# Editing a minibinder against a stress-response A/B barrel protein

The target is a stress-response A/B barrel domain-containing protein from Bacteroidota.

Target sequence: MNTSASPALFVHHVLFYMPAGASAADKAMLLEGLQKLARIPSIKLAHIGTPAQTSREVIERTYAYSWLCLFDNAEQEADYQQHPIHDAFRQHYAAYWEKVVIYDALGPVMS

Starting binder: MSNYELARRVYERHRLRFARKLREADPELAEEARREAEEALERVRSGSEEAFEEFFRAIRRLFERYGRKVEDADRLMAGIFYV

Predicted complex (target, then binder):
């Protein structure tokens, strides 16, 4: 079905939320996990961030980490999801977050 | 932190939200799911890496088996697995 050499890029963006009062040690553990997760070869670009110091009310600022990945296509994101490094991340680091919000986007939109 | 402590944090933090919603939908099924999850967690005390991995498989199976009974199940549990 899909034999297209589509230039579409896949953005996988996860906002990790931690419990109120999460310790600095717990935050450091989740960062450690994300740094290991960033080693998955199918990731074209990874960015680990914290909320920027912006003050507009529409800005979501209550997450602990922003995990932004770019993939060449959806197949590469699927490879990331099934990679053994990803399995280890979930098993050893899921204890440190309480909730995620995930935005998967396909683009860029072209005319 | 030990594998048991890690698994227990996941159990307490994520299972409680899912379990509450499942209990609202079907209390008898929720009790069955609770027992299965607690048995899997208890096995992690053995220290075996296999029991630790089995705990995560067990909670995934519970989510997949009973998630249709729980409104917004993906928001409550799938965030463990599809990050």
């Amino acid at each position: 079905m899909n034999t297209s050499a589509s230039p579409a890029l896949f953005v996988h963006h996860v906002l990790f939320y931690m419990p109120a009062g999460a310790s600095a040690a717990d935050k450091a553990m989740l960062l450690e996990g994300l740094q290991k997760l960033a080693r998955i070869p199918s990731i074209k670009l990874a960015h680990i961030g914290t909320p920027a110091q912006t003050s507009r009310e529409v800005i979501e600022r209550t997450y602990a980490y922003s995990w932004l990945c770019l993939f060449d296509n959806a197949e590469q994101e699927a490879d990331y999801q099934q990679h053994p490094i990803h399995d280890a991340f979930r098993q050893h680091y899921a204890a440190y977050w309480e909730k995620v919000v995930i935005y998967d986007a396909l683009g860029p939109v072209m005319s | 932190m030990s594998n048991y402590e890690l698994a227990r944090r996941v159990y307490e933090r994520h299972r409680l939200r899912f379990a509450r919603k499942l209990r609202e939908a079907d209390p008898e099924l929720a009790e069955e799911a609770r027992r299965e999850a607690e048995e899997a967690l208890e096995r992690v005390r053995s220290g075996s890496e296999e029991a630790f991995e089995e705990f995560f498989r067990a909670i995934r199976r519970l989510f997949e088996r009973y998630g249709r009974k729980v409104e917004d199940a993906d928001r409550l549990m799938a965030g463990i697995f599809y990050v």

All structures here are computed, and every verdict on binding is a prediction drawn from a modeled interface, with nothing measured.

## The binder's helices and tail

What does E53R/F56W, in the binder's third helix, do to the starting design? It ranks about the same, so the start remains the incumbent. Binder Phe56 rests against target Gln91, and the larger tryptophan also reaches target Arg90 and Ala94, while the new Arg53 finds no lasting partner. The site apparently has room for a bigger aromatic ring, though the pair brings no net gain.

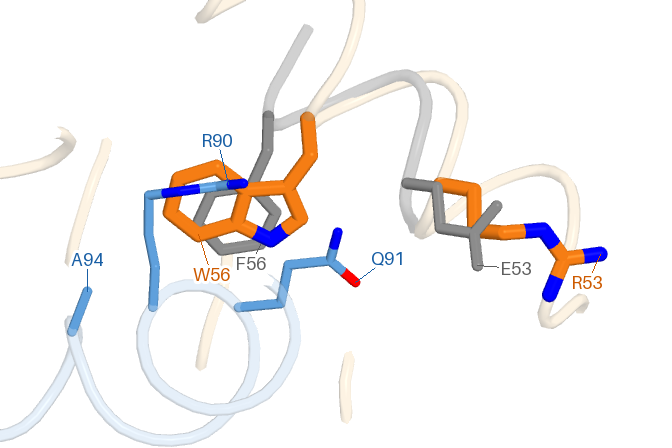
F56W and E53R beside target Arg90, Gln91 and Ala94, with old side chains gray, new ones orange and target residues blue. Dashes in these pictures mark polar contacts in a single prediction; some don't hold up in repeat predictions, and the text doesn't count them.

How does L6W/R17D/V83F fare? Again the ranking barely moves, and the incumbent stays. Binder Trp6 keeps leucine's contacts with target Ala95 and Tyr96 and extends to His92, Tyr93 and the Gln91 backbone. Position 17 stays clear of the target. At the binder's C-terminus, Phe83 still lies against target Phe16, Phe89 and Trp97, trading Val14 and Val100 for Leu37, His86 and Arg90. This largely hydrophobic pocket seems to accept either nonpolar side chain.

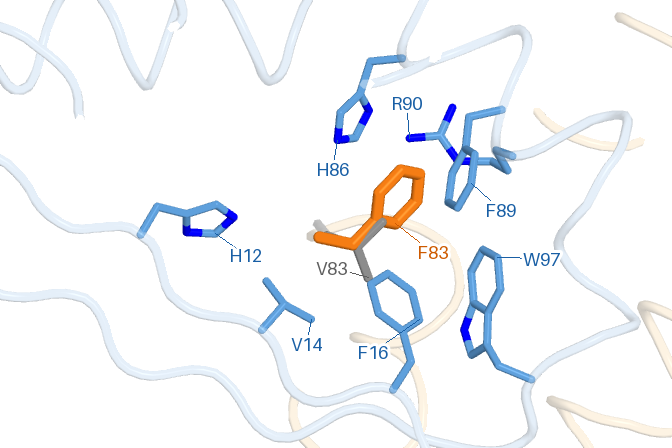
V83F among target His12, Val14, Phe16, His86, Phe89, Arg90 and Trp97.

What about L6I/Y82F, at opposite ends of the binder? The design ranks lower and is set aside. It yields no reliable bound arrangement, so there are no new contacts to read. Isoleucine branches closer to the backbone than leucine and may fit less well against target Ala95 and Tyr96, but the hydroxyl lost from binder Tyr82 could also matter.

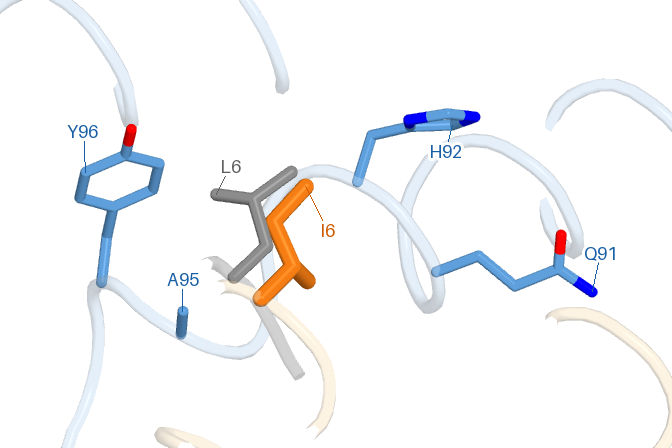
L6I with target Gln91, His92, Ala95 and Tyr96.

Where does H14R/R60E/V83E land? It ranks below the incumbent. Binder Arg14 hydrogen-bonds to the target backbone at Ala94 and Trp97, and Glu60 removes a positive charge near target Arg90, though it hardly reaches that residue. Binder Glu83 keeps the backbone hydrogen bonds to target His12 and Tyr80 but loses Val14 and Val100. Phenylalanine gave up those same contacts in a trial that held level, so the likelier cost is burying a charged side chain among aromatic rings.

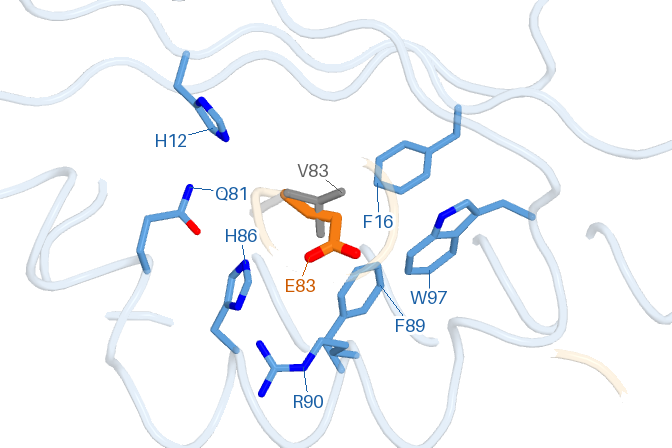
V83E with target His12, Phe16, Gln81, His86, Phe89, Arg90 and Trp97.

What comes of N3L/I80V, in the binder's first and fourth helices? This design ranks higher and becomes the incumbent. Both positions only graze the target, before and after: binder residue 3 near His92, and residue 80 near Arg90. Elsewhere, binder Glu49 gains a hydrogen bond to target His92, while the tail loses its links to target Gln81 and Val14. A small shift in how the binder sits may be responsible, and neither edit can be credited alone.

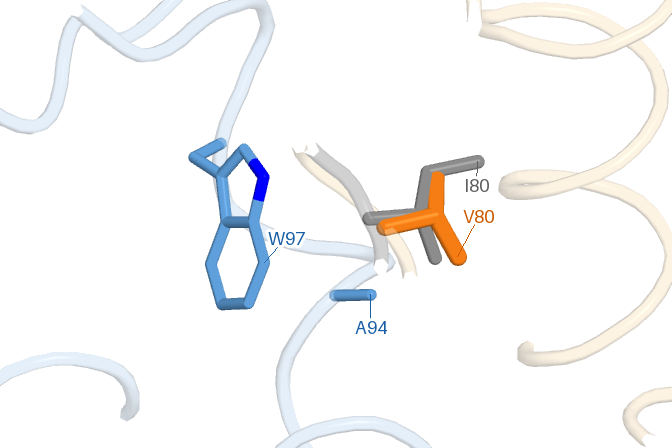
I80V near target Ala94 and Trp97.

## Around target Gln91 and Ala95

How does the new incumbent take E53Y/F56E/V80Q? The result ranks far lower, and the edits are dropped. No dependable complex emerges from the prediction. Binder positions 53 and 80 were marginal to the interface, so suspicion falls on F56E, which replaces a ring lying against target Gln91 with a charged group that prefers water.

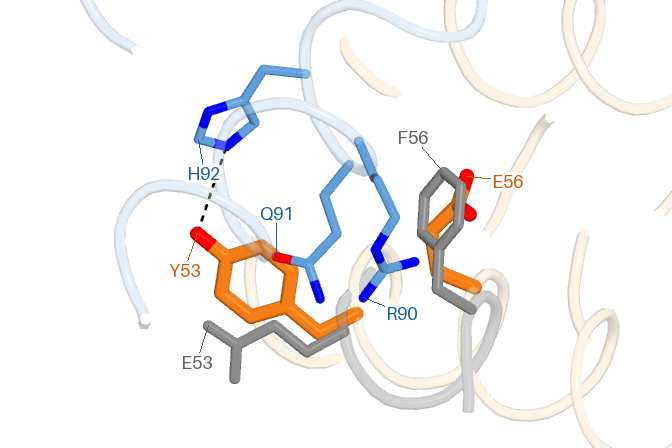
E53Y and F56E with target Arg90, Gln91 and His92.

What happens with R9M/E53I? The pair ranks lower than the incumbent. Binder Met9 still touches target Ala95 but cannot form arginine's salt bridge to target Asp26, and Ile53 only brushes target Gln91, as glutamate did. Binder Met1, Leu6 and Glu49 also lose contacts, which suggests that Arg9 helps hold this end of the interface in place.

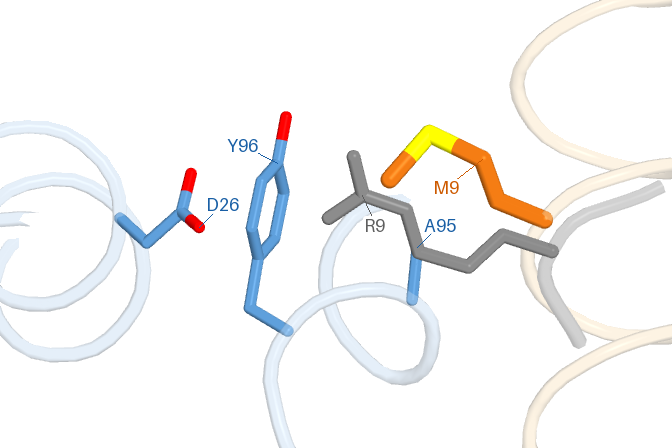
R9M with target Asp26, Ala95 and Tyr96.

And R20E/F52L/E53A? Together they rank higher, and all three are carried forward. Binder Leu52 stays against target Gln91 but gives up phenylalanine's contact with His92, which binder Leu6 now picks up. Binder Phe56 gains target Arg90. Ala53 remains peripheral, and position 20 is away from the target. Smaller side chains on the third helix may let its neighbors settle closer, though no edit is isolated.

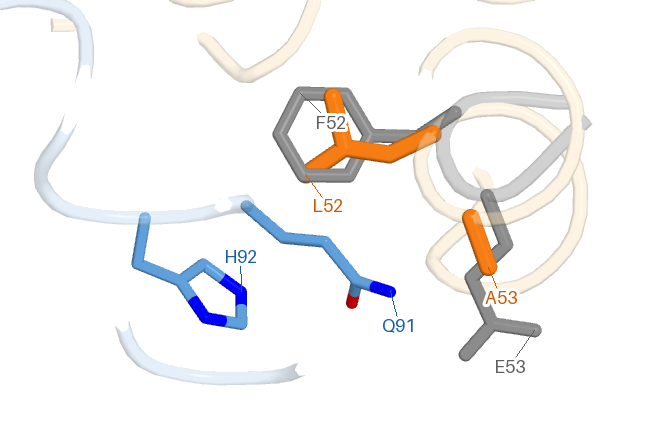
F52L and E53A beside target Gln91 and His92.

Where does H14Q/E49D/Y82R leave the design? It ranks lower, so the incumbent holds. Binder Gln14 loses histidine's faint contact with target Trp97 and Glu98. Arg82 keeps the hydrogen bond to target Gln81, which uses the binder's backbone. Binder Asp49, one carbon shorter than glutamate, no longer hydrogen-bonds to target His92, a plausible cost that new contacts elsewhere fail to offset.

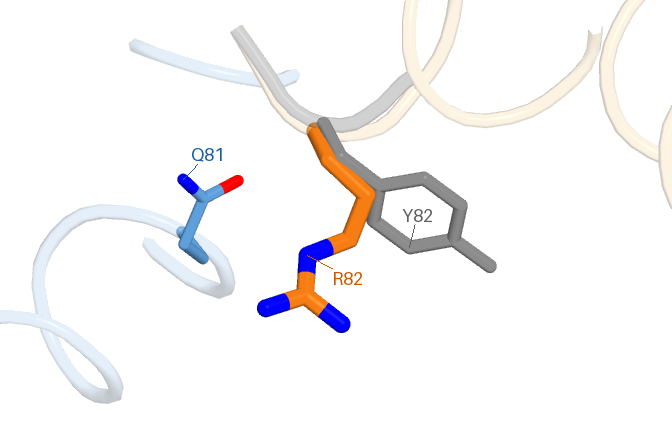
Y82R beside target Gln81.

## Along the target's surface from Arg90 to Glu98

What is the effect of M1I/R13E/R60Q? The design ranks far lower and is discarded. Binder Arg13 hydrogen-bonded to the target backbone at Ala95 and Trp97 and lay against Glu98, whereas Glu13 makes no lasting contact. Its negative charge may be repelled by that glutamate and the backbone oxygens. Binder Ile1 also loses most of methionine's contact with target Tyr96, and Gln60 scarcely meets target Arg90, so the cause may be shared.

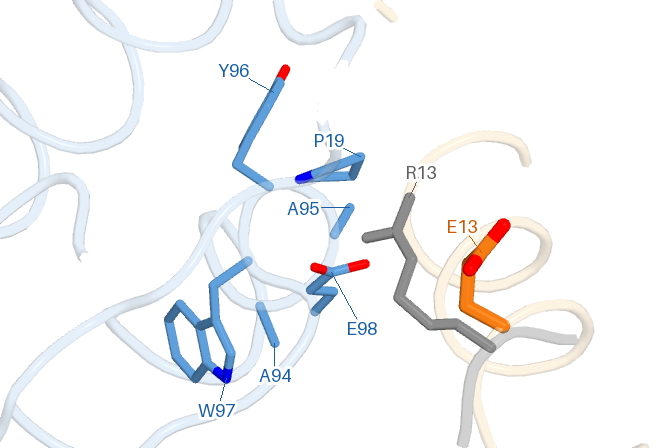
R13E with target Pro19, Ala94, Ala95, Tyr96, Trp97 and Glu98.

How does R9I/L52Q/Y82H compare? It falls far below the incumbent in rank. Binder Ile9 retains contact with target Ala95, and His82 retains the backbone bond to target Gln81. Binder Gln52 even adds a hydrogen bond to the target's Gln91 backbone, while Phe56 slips off target Ala94. The contacts explain little of so large a drop, although a polar residue at 52 may serve less well than leucine.

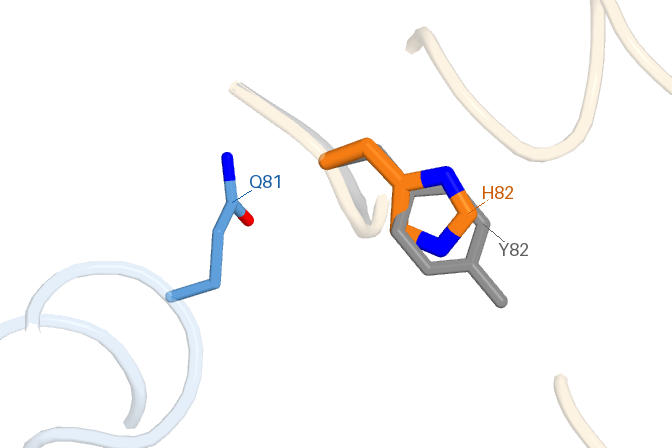
Y82H next to target Gln81.

What follows from R13N/R15M/E32R? The design ranks higher and takes over as incumbent. Binder Asn13 gives up arginine's contacts with target Ala95, Trp97 and Glu98, and positions 15 and 32 have no steady target partner before or after, so the contacts do not account for the gain. Arg13 is evidently dispensable here. The earlier drop with R13E therefore more likely reflects the added negative charge or the accompanying edits.

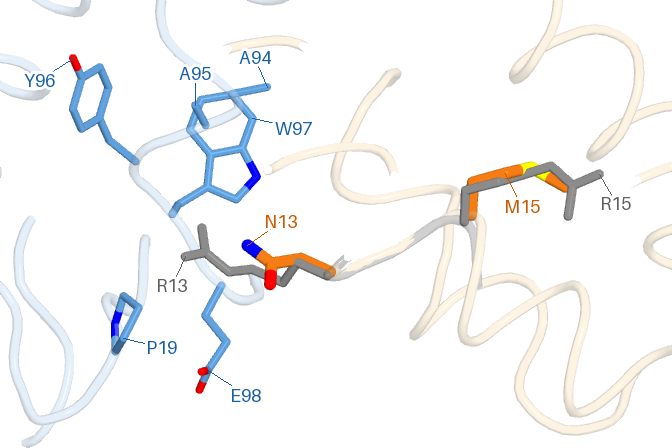
R13N and R15M with target Pro19, Ala94, Ala95, Tyr96, Trp97 and Glu98.

Does V10A/L62H/G67E move the ranking? It comes out about level, and the incumbent is kept. Binder Ala10 holds on to target Ala94 but loses Ala95, while binder Asn13 now hydrogen-bonds to the target backbone at Ala94, Ala95 and Trp97. Those bonds may offset the lost packing, including that of binder Phe81 on target Arg90. Positions 62 and 67 lie outside the interface.

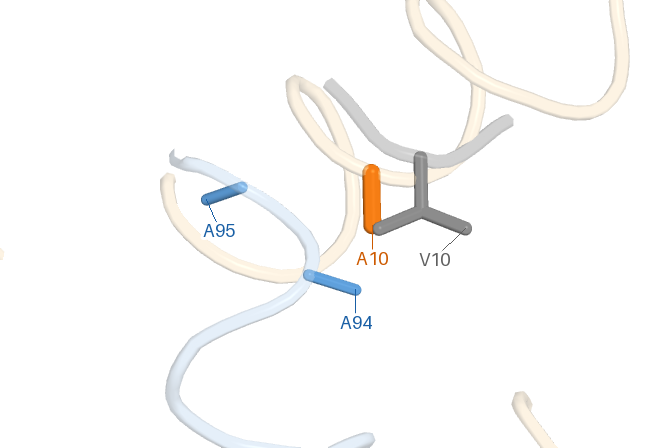
V10A facing target Ala94 and Ala95.

## The binder residues facing target Arg90

What does R9E/F56I/F81M bring? It ranks far lower and is not kept. Binder Glu9 loses the salt bridge and puts an acid where target Asp26 had a positive partner. Binder Ile56 touches only target Gln91, losing Arg90 and Ala94, and Met81 keeps its backbone bond to target Arg90 but no longer packs against it. Flat rings stack well on arginine, so removing both phenylalanines probably adds to the cost.

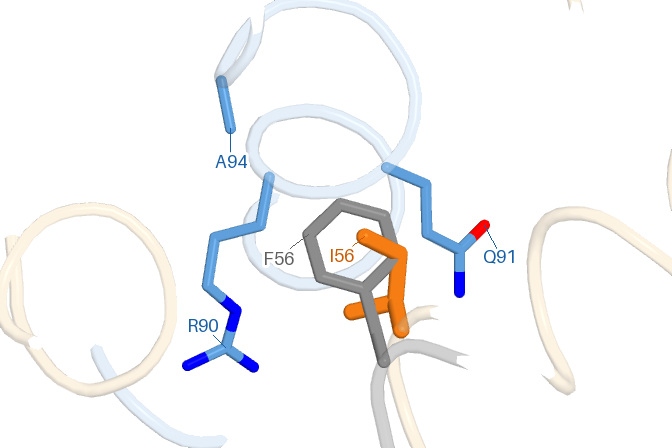
F56I with target Arg90, Gln91 and Ala94.

How does E49Q/F56R/R75E turn out? Its rank is far lower than the incumbent's. Binder Gln49 preserves the hydrogen bond to target His92, and Glu75 only skims target Lys99. Binder Arg56 bonds to the backbone of target Arg90 but sets a positive charge beside that arginine and leaves Ala94. Binder Phe81 also comes off Arg90. Repulsion in place of aromatic packing is the most plausible explanation.

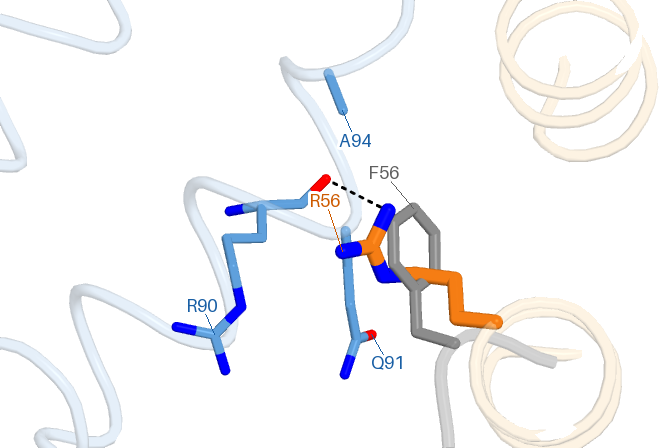
F56R with target Arg90, Gln91 and Ala94.

What is the result of R9L/L52S/F81Q? The design ranks far lower, leaving the incumbent in place. Binder Leu9 cannot pair with target Asp26, the small Ser52 hardly reaches target Gln91, and Gln81 of the binder leaves target Arg90 for Val100. The hydrogen bond from binder Glu49 to target His92 also disappears. Several anchors weaken at once, so their shares cannot be separated.

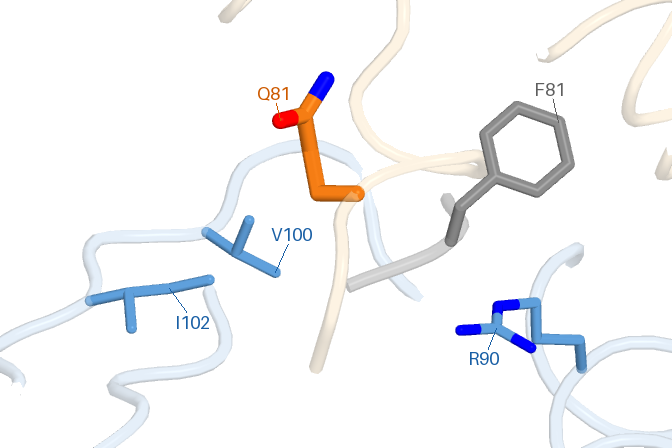
F81Q with target Arg90, Val100 and Ile102.

## The whole interface

The best design carries N3L/R13N/R15M/R20E/E32R/F52L/E53A/I80V. It ranks far higher than the start, and its interface is predicted with confidence.

Final binder: MSLYELARRVYENHMLRFAEKLREADPELAERARREAEEALERVRSGSEEALAEFFRAIRRLFERYGRKVEDADRLMAGVFYV

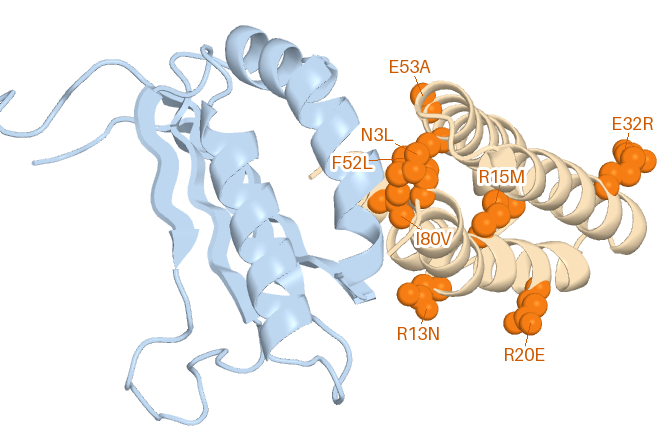
The final complex, with the target pale blue, the binder pale orange and side chains that differ from the start as orange spheres.

Because every trial combines edits, preferences at single positions are inferences. The predictions favor a nonpolar residue at binder position 83, valine or phenylalanine, in the pocket lined by target Phe16, Phe89 and Trp97. Backbone hydrogen bonds from binder residues 79 and 81 to 83 secure this end. Tyr82 is worth keeping, since every trial that replaces it ranks lower.

Against target Arg90, Gln91 and Ala94, they favor an aromatic ring at binder position 56, phenylalanine at 81 and leucine at 52, with a side chain at 49 long enough to hydrogen-bond to target His92. On the binder's first helix, they favor Arg9 opposite target Asp26, leucine or tryptophan at 6, and a small nonpolar residue at 10 against target Ala94.

They disfavor charged side chains at binder positions 56 and 83, acids at 9 and 13, and polar residues at 52. Extra contacts alone are a poor guide: the edits carried forward mostly sit at or beyond the rim, leaving the main anchors intact.